The starting design is a 68-residue helical minibinder modelled against a site-specific integrase from Tritonibacter, possibly a single domain of that protein. All structures and outcomes described here come from computation, and none from experiment.

Target sequence: MTVCSRLGITGRSKARDRRPTRDELDAILEYFETSYLNHAGSAPMHKITLFALFSPRRESEIARAKHTDLDPETSRLFIKDMKHPGKKVGNDVWCDLPAPALQVAQSMKPFRSKVEKKRALIFGTSKDVISRRWTEACRMLGIEDLVFHDLRHEGISRLFEMGETIPQVAAVSGHRSWASMQRYTHLQTRGDRYGDWDWIVRVTRT

Starting design: QDPDERRLERFNVKFLRALLRIQLRRARNPGDRAELRRVLRSGNDKREMIRTIREIARRQARRRRRRQ

The predicted pose of the binder on its target:
């Protein structure tokens, strides 16, 4: 009670601290992989989920990411500021892209489509499709209170648990202020909870 | 008819069986596990699979809310 009250007092909106369990992620990924294999024209949600977890980009950034935004030689992704659309110059930044996320992005062949926007996008889908497919999966699996954006919170938490410093994580996450990262300062180094997880290899072989 | 059941009707039996297996792997309640195993063994009654998928998902959601 007291902790919840203090958190509500210190911010305009309550920051989510929901972290998916590995069992929940396994179920969601199996659902998405199976669904994709039954309908290859559907969004590649199994890959999108892994990219969200390991990159750990925001949903809108994932939907907008183009093949030309990816720099595999330096393992970076070009990010335009989505919270402040408008000015292109000076609002864009290269973010470091962790190796598992780079593997997922590189596994995506350009879509064969006459629509240039779809061919240019890494994942070839929209933010709204991602949200709808995520909600559907959670509903069918009986998973409560887990939204797509929680994957970014999990991915940032993972980096700190692996022992990355604040500047190292900021280079990945794109955070520009200490205030936005204070919520992670109490995490203890525990290693990579996904270090023996085989999903990256499983989804990038095909 | 439940809108989620209507959505599940669009999937083939192969996918519905895969979803039942996912639910079985996650189920902790012995009754739920027995029901899932029975439906998986009982052949390919699509309507029964869909109803079971939805009922088990609702039960799991309710149990998670109570623990939180």
């Amino acid at each position: 009670m007291t902790v919840c009250s203090r958190l509500g007092i210190t911010g305009r909106s309550k920051a989510r601290d929901r972290r998916p369990t590995r069992d929940e992620l396994d179920a969601i990924l199996e659902y998405f992989e199976t669904s994709y294999l039954n309908h290859a024209g559907s969004a590649p949600m199994h890959k999108i989920t892994l990219f969200a977890l390991f990159s750990p980009r925001r949903e809108s950034e994932i939907a907008r990411a183009k093949h030309t935004d990816l720099d595999p030689e330096t393992s970076r992704l070009f990010i335009k500021d989505m919270k402040h659309p408008g000015k292109k110059v000076g609002n864009d930044v290269w973010c470091d892209l962790p190796a598992p996320a780079l593997q997922v992005a590189q596994s995506m062949k350009p879509f064969r489509s006459k629509v240039e926007k779809k061919r240019a996008l890494i994942f070839g889908t929209s933010k709204d499709v991602i949200s709808r497919r995520w909600t559907e999966a959670c509903r069918m699996l009986g998973i409560e209170d887990l939204v797509f954006h929680d994957l970014r919170h999990e991915g940032i938490s993972r980096l700190f648990e692996m022992g990355e410093t604040i500047p190292q994580v900021a280079a990945v996450s794109g955070h520009r202020s200490w205030a936005s990262m204070q919520r992670y300062t109490h995490l203890q180094t525990r290693g990579d909870r996904y270090g023996d997880w085989d999903w990256i290899v499983r989804v990038t072989r095909t | 008819q439940d809108p989620d059941e209507r959505r599940l009707e669009r999937f083939n039996v192969k996918f519905l069986r895969a979803l039942l297996r996912i639910q079985l792997r996650r189920a902790r309640n012995p009754g739920d596990r027995a029901e899932l195993r029975r439906v998986l063994r009982s052949g390919n009654d699509k309507r029964e699979m869909i109803r079971t998928i939805r009922e088990i998902a609702r039960r799991q959601a309710r149990r998670r809310r109570r623990r939180q």

The binder meets the target with three helices. Helix 1 lies against target Arg139 and Met140. Helix 2 runs along the target helix that carries Asp23, Ala27, Glu30, Tyr31, Thr34 and Ser35. Helix 4 reaches the target loop around Gly142 and Glu144. Each design below is compared with the incumbent, the best design up to that point.

The first design carries R7F in helix 1 and is predicted to bind worse. Binder Arg7 sits near the like charge of target Arg139, whereas Phe7 rests against target Glu136 and Met140. The exchange looks favorable chemically, so the contacts do not explain the loss. The starting design remains the incumbent.

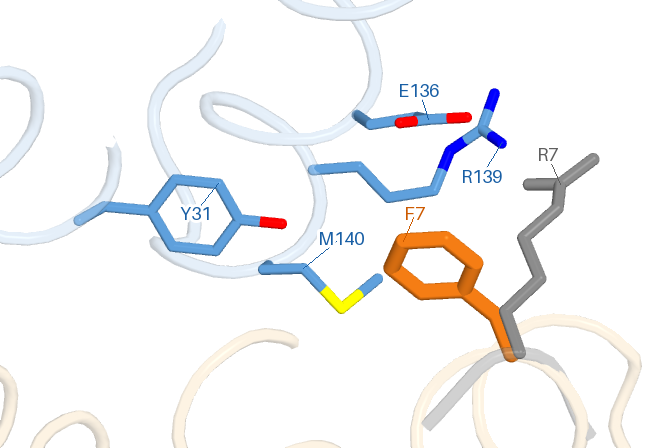
R7F beside target Glu136, Arg139 and Met140, with the old side chain in gray, the new one in orange and target residues in blue. Here and below, any dashes link polar atoms that lie close in one sampled model; the text goes by what most predictions agree on, which may be fewer bonds.

R7F/R26Y ranks far higher and becomes the incumbent. Phe7 makes the same contacts as in the previous design, so the gain traces to R26Y in helix 2. Arg26 forms a salt bridge with target Asp23, touches Ala27 and Ile143, and hydrogen-bonds to the Leu141 backbone. Tyr26 instead lies across target Asp26, Ala27 and Glu30 and hydrogen-bonds to Glu30, while binder Arg25 settles against that same glutamate. A ring that covers the helix surface and also offers a hydroxyl appears to suit this acidic patch.

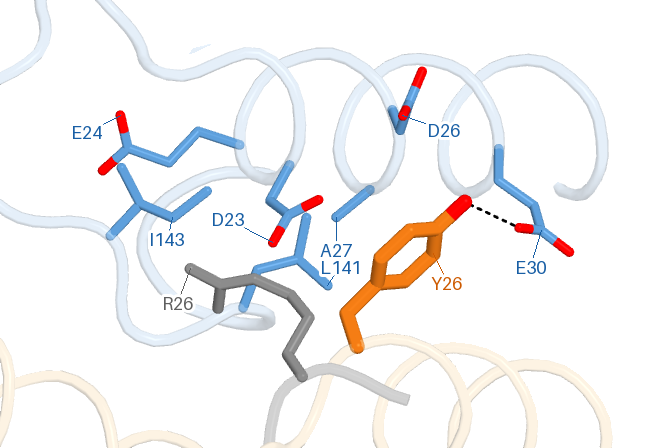
R26Y with target Asp23, Asp26, Ala27, Glu30 and Leu141.

R25L, one position earlier in helix 2, is predicted to be severely damaging and is dropped. Arg25 lies along target Glu30 and forms a salt bridge with it, while the shorter, uncharged leucine only grazes it. Binder Tyr26 also loses its hydrogen bond to Glu30, and binder Ile22 its contact with target Tyr31. The arginine therefore seems to steady its neighbors as well as pair with the acid.

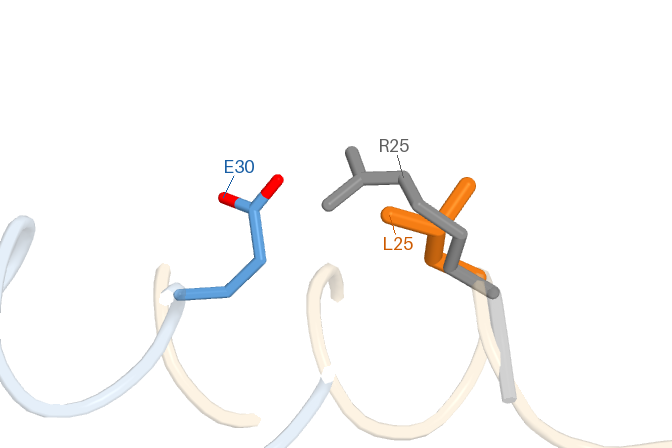
R25L next to target Glu30.

With I22W/Y26K, the design ranks far lower and cannot be placed reliably on the target. In the incumbent, which stands, Ile22 fits against target Glu30 and Tyr31, and Tyr26 covers the adjoining acidic patch. Tryptophan may be too bulky, and lysine lacks the ring and hydroxyl, but the two effects cannot be separated.

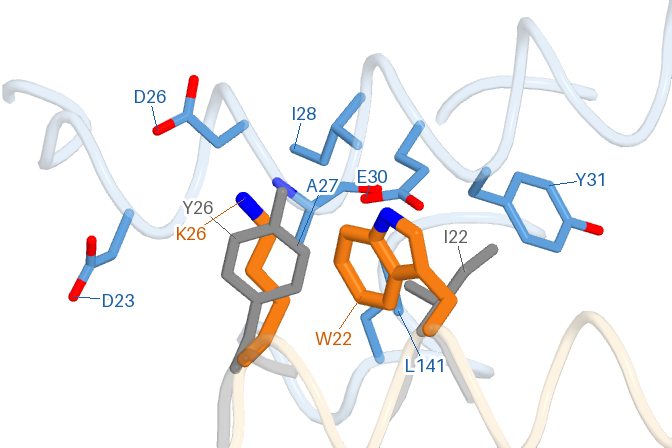
I22W/Y26K laid onto the earlier design's pose, near target Asp26, Ala27, Glu30 and Tyr31.

R25N/A57H is predicted to bind much worse, again without a dependable binding mode, and is discarded. Asparagine cannot reproduce the salt bridge from Arg25 to target Glu30. In helix 4, histidine adds bulk where the small Ala57 sits against target Met140. Either change could be responsible.

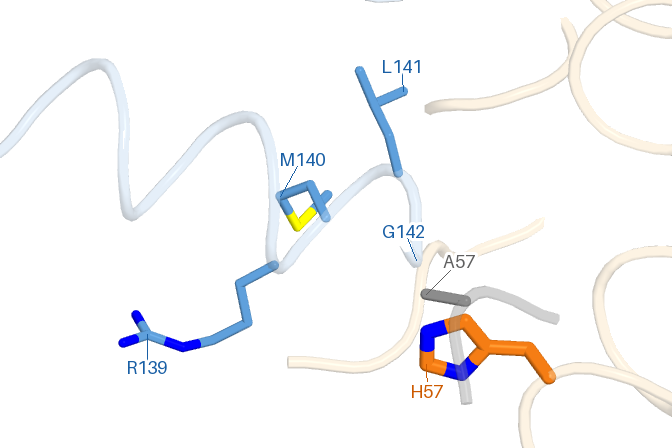
A57H beside target Arg139, Met140, Leu141 and Gly142.

The substitution D4S in helix 1 is predicted to diminish binding sharply and is not kept. Asp4 forms a salt bridge with target Arg139 and touches Met140, whereas Ser4 makes no lasting contact. That charge pair probably anchors the start of the helix.

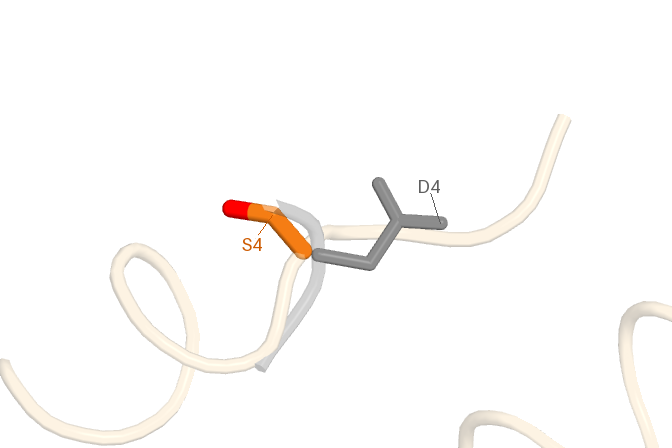
D4S, with the old binder laid onto the new pose and no target residue close enough to be drawn.

F7W ranks lower, leaving the incumbent in place. Tryptophan meets the same target residues as phenylalanine, Glu136 and Met140. The larger ring finds no new partner, although the contacts give no clear reason for a penalty.

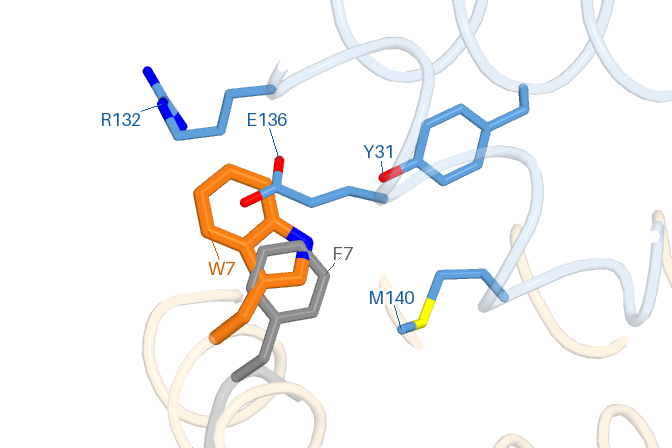
F7W with target Tyr31, Arg132, Glu136 and Met140.

L19V in helix 2 is predicted to be advantageous and is carried forward with Phe7 and Tyr26. Both leucine and valine contact target Tyr31. The shorter side chain may fit more comfortably against the ring, but the unchanged contact cannot confirm this.

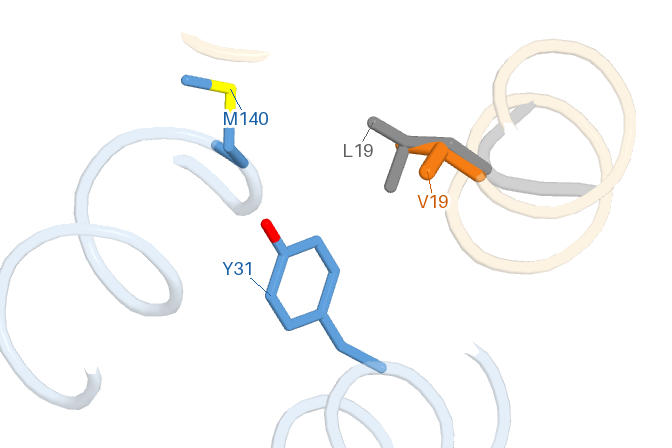
L19V near target Tyr31 and Met140.

The pair F11I/F15M is predicted to bind worse and is set aside. Phe11, in the loop before helix 2, brushes target Asn38, while Ile11 has no persistent partner. Met15 keeps the contacts of Phe15 with target Tyr31, Thr34 and Ser35 but not Asn38, and binder Tyr26 loses touch with target Asp23. Removing the two rings may loosen this end of the interface, though neither substitution is isolated.

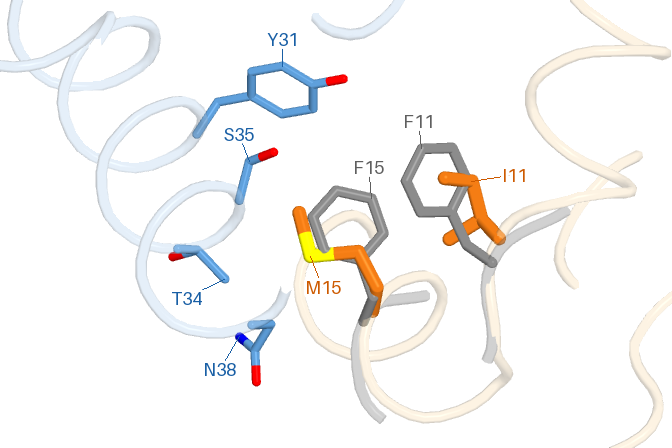
F11I/F15M with target Tyr31, Thr34, Ser35 and Asn38.

F7R restores the original residue and ranks higher, giving an incumbent with only Val19 and Tyr26 changed from the start. Arg7 gives up the phenylalanine's contacts with target Glu136 and Met140 and again lies near Arg139. Binder Arg10 now forms a salt bridge with Glu136, and binder Phe11 and Val19 reach Met140. Meanwhile, binder Asp4 and Ala57 leave Met140, and Phe15 leaves target Asn38. The result agrees with the first design and suggests that the arrangement of neighboring residues can outweigh one like-charge approach.

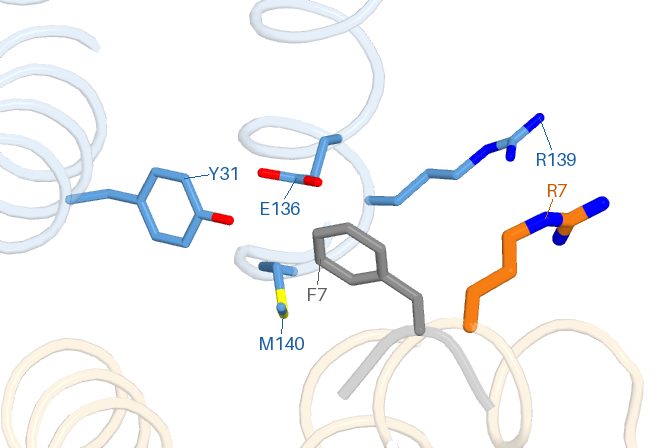
F7R beside target Glu136, Arg139 and Met140.

For F11I/F15I, the prediction is much worse binding, and the incumbent holds. Phe11 now rests on target Met140, whereas Ile11 only skims Met140 and Glu136. Ile15 touches target Ser35 and Asn38 but loses the contacts of Phe15 with Tyr31 and Thr34. Binder Ala18, Ile22 and Ile53 gain contacts, but the Arg10 salt bridge disappears, as does some packing by binder Arg25 and Tyr26. The interface appears to shift without the rings, and again the cost cannot be assigned to one position.

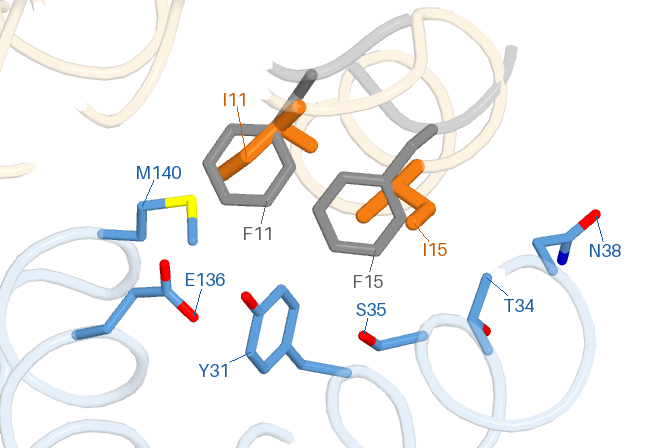
F11I/F15I with target Tyr31, Thr34, Ser35, Asn38, Glu136 and Met140.

R7F/R64Y is predicted to boost binding, and both substitutions join Val19 and Tyr26 in the new incumbent. In helix 4, Arg64 hydrogen-bonds to the backbone of target Leu141 and Gly142. Tyr64 instead lies against target Arg18 and Glu144 and hydrogen-bonds to Arg18, while binder Gln60 gains contact with Gly142. Phe7 returns to target Glu136 and binder Asp4 to Met140, displacing the contacts that binder Arg10, Phe11 and Val19 made there. This design differs from the earlier L19V incumbent only by R64Y, so the gain belongs to the tyrosine. Its neutral, polar ring plausibly suits a site flanked by opposite charges.

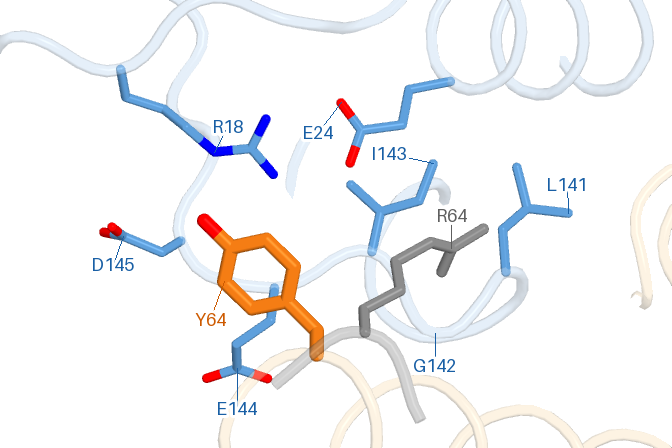
R64Y with target Arg18, Leu141, Gly142 and Glu144.

A18L/Q60H ranks lower and is not retained. In helix 2, Leu18 makes fuller contact with target Thr34 than alanine does, and in helix 4, His60 meets target Gly142 just as glutamine does. Binder Phe7 gains target Met140 and Ala61 gains Gly142, while Asp4 loses Met140. These changes do not account for the decline, but they show that added contact need not improve a design.

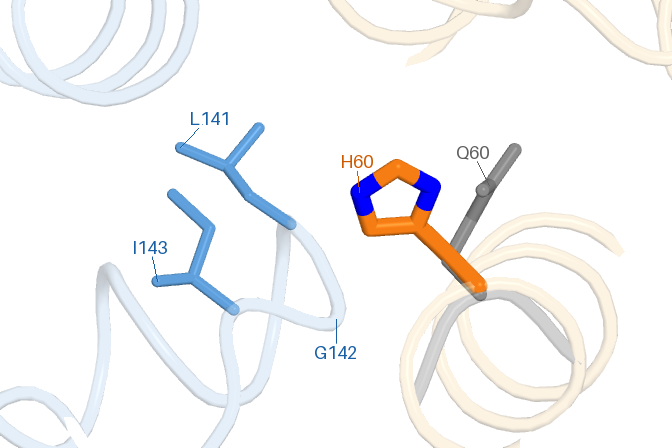
Q60H beside target Leu141, Gly142 and Ile143.

L8Y/Y64R is predicted to diminish binding, so the incumbent is unchanged. Tyr8 in helix 1 contacts target Met140 as leucine does. Arg64 trades the tyrosine's interactions with target Arg18 and Glu144 for a hydrogen bond to the Gly142 backbone. Binder Phe7 and Phe11 gain contacts, but Asp4 leaves target Met140, Gln60 leaves Gly142, and Arg54 loses its hydrogen bond to the Arg139 backbone. The outcome fits a preference for Tyr64, although L8Y may contribute.

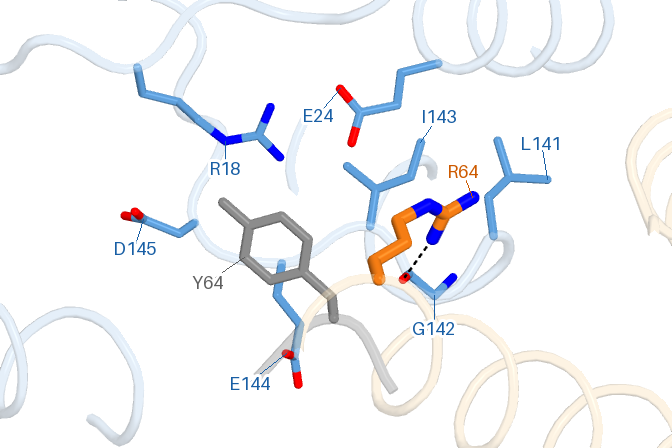
Y64R with target Arg18, Gly142 and Glu144.

R51A in helix 4 is predicted to be tolerated, with essentially no change in rank, and is not adopted. Neither side chain makes steady contact with the target, which is consistent with a position outside the interface.

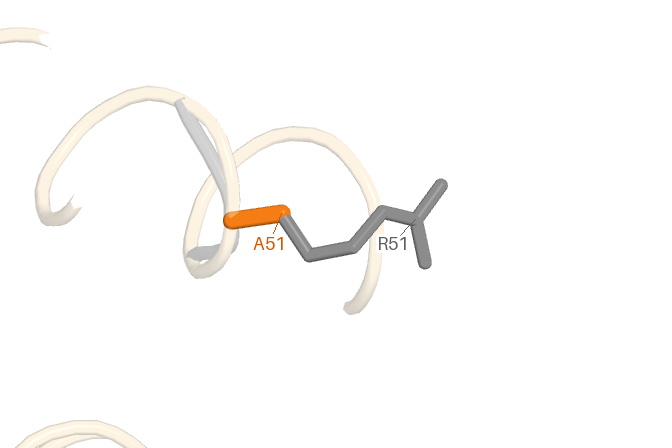
R51A, with no target residue close enough to be drawn.

Q60A ranks about level with the incumbent, which stays. Alanine preserves the contact with target Gly142, suggesting that the glutamine amide adds little.

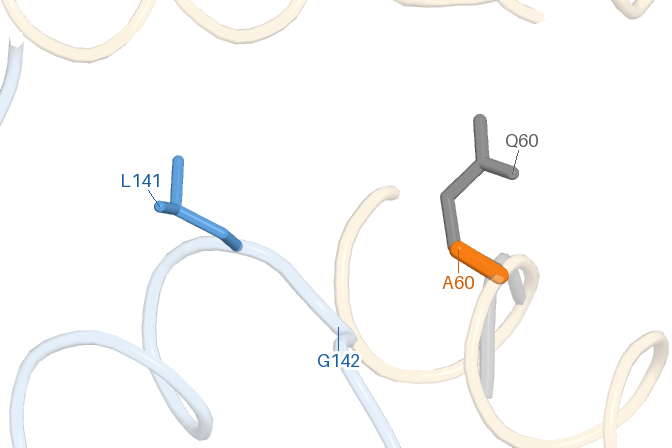
Q60A near target Leu141 and Gly142.

With A57K, binding is predicted to be far worse, and the substitution is rejected. Ala57 lightly touches the target stretch from Arg139 to Gly142. Lys57 presses against Met140 and Gly142 and brings a positive charge close to Arg139. Binder Gln23 and Arg54 lose their hydrogen bonds to the target backbone and Asp4 loses Met140, despite new contacts from binder Pro3 and Phe7. Both bulk and charge probably disturb this close approach.

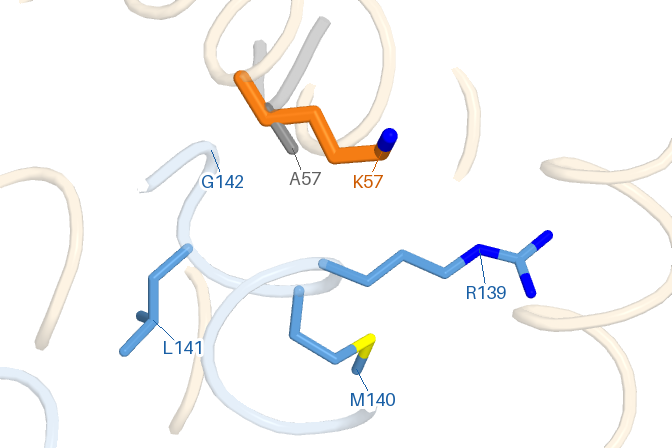
A57K with target Arg139, Met140, Leu141 and Gly142.

L8I/R54Q is predicted to bind about as well as the incumbent and does not replace it. Ile8 keeps the contact with target Met140, while Gln54 in helix 4 loses the arginine's hydrogen bond to the Arg139 backbone. Binder Asp4 shifts its packing from Met140 to Arg139, and binder Phe11 and Val19 move onto Met140. The hydrogen bond is either dispensable or offset by these adjustments.

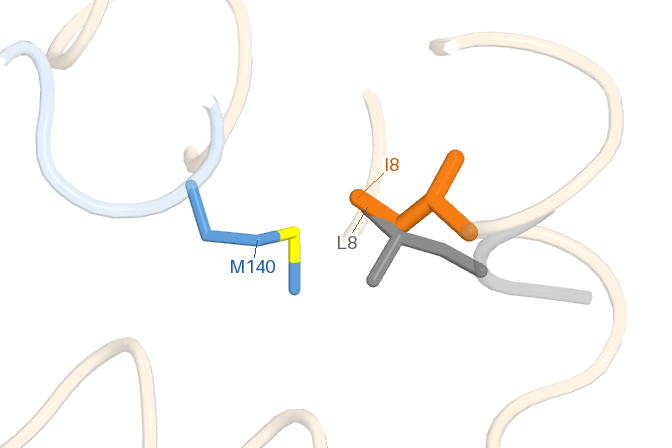
L8I beside target Met140.

The best design overall carries R7F/L19V/R26Y/R64Y. It ranks far higher than the start, and its interface is predicted with confidence.

Final design: QDPDERFLERFNVKFLRAVLRIQLRYARNPGDRAELRRVLRSGNDKREMIRTIREIARRQARRYRRRQ

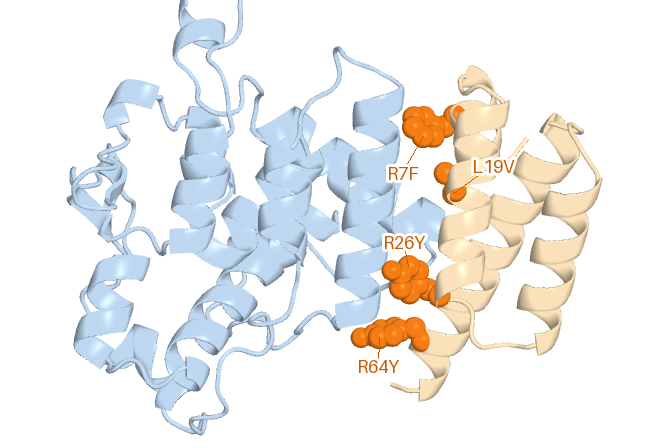
The final complex, with the target in pale blue, the binder in pale orange and the side chains that differ from the start as orange spheres.

For this target, the predictions favor an interface centered on binder helix 2. Tyrosine at position 26 and arginine at 25 together engage target Glu30, and a compact hydrophobic residue at 19, valine rather than leucine, meets Tyr31. Ile22 and the rings of Phe11 and Phe15 are best retained, although they were changed only in pairs. On the flanks, the predictions favor an acidic residue at 4 to pair with target Arg139, tyrosine at 64 against Arg18 and Glu144, and a small residue at 57. Leucine or isoleucine at 8 can cover target Met140, and positions 51 and 60 accept alanine. Phe7 is present in the final design, but arginine ranks higher in both direct comparisons. The changes to avoid are removing the charge at 4 or 25, placing a long cationic side chain at 57, and enlarging position 7 to tryptophan.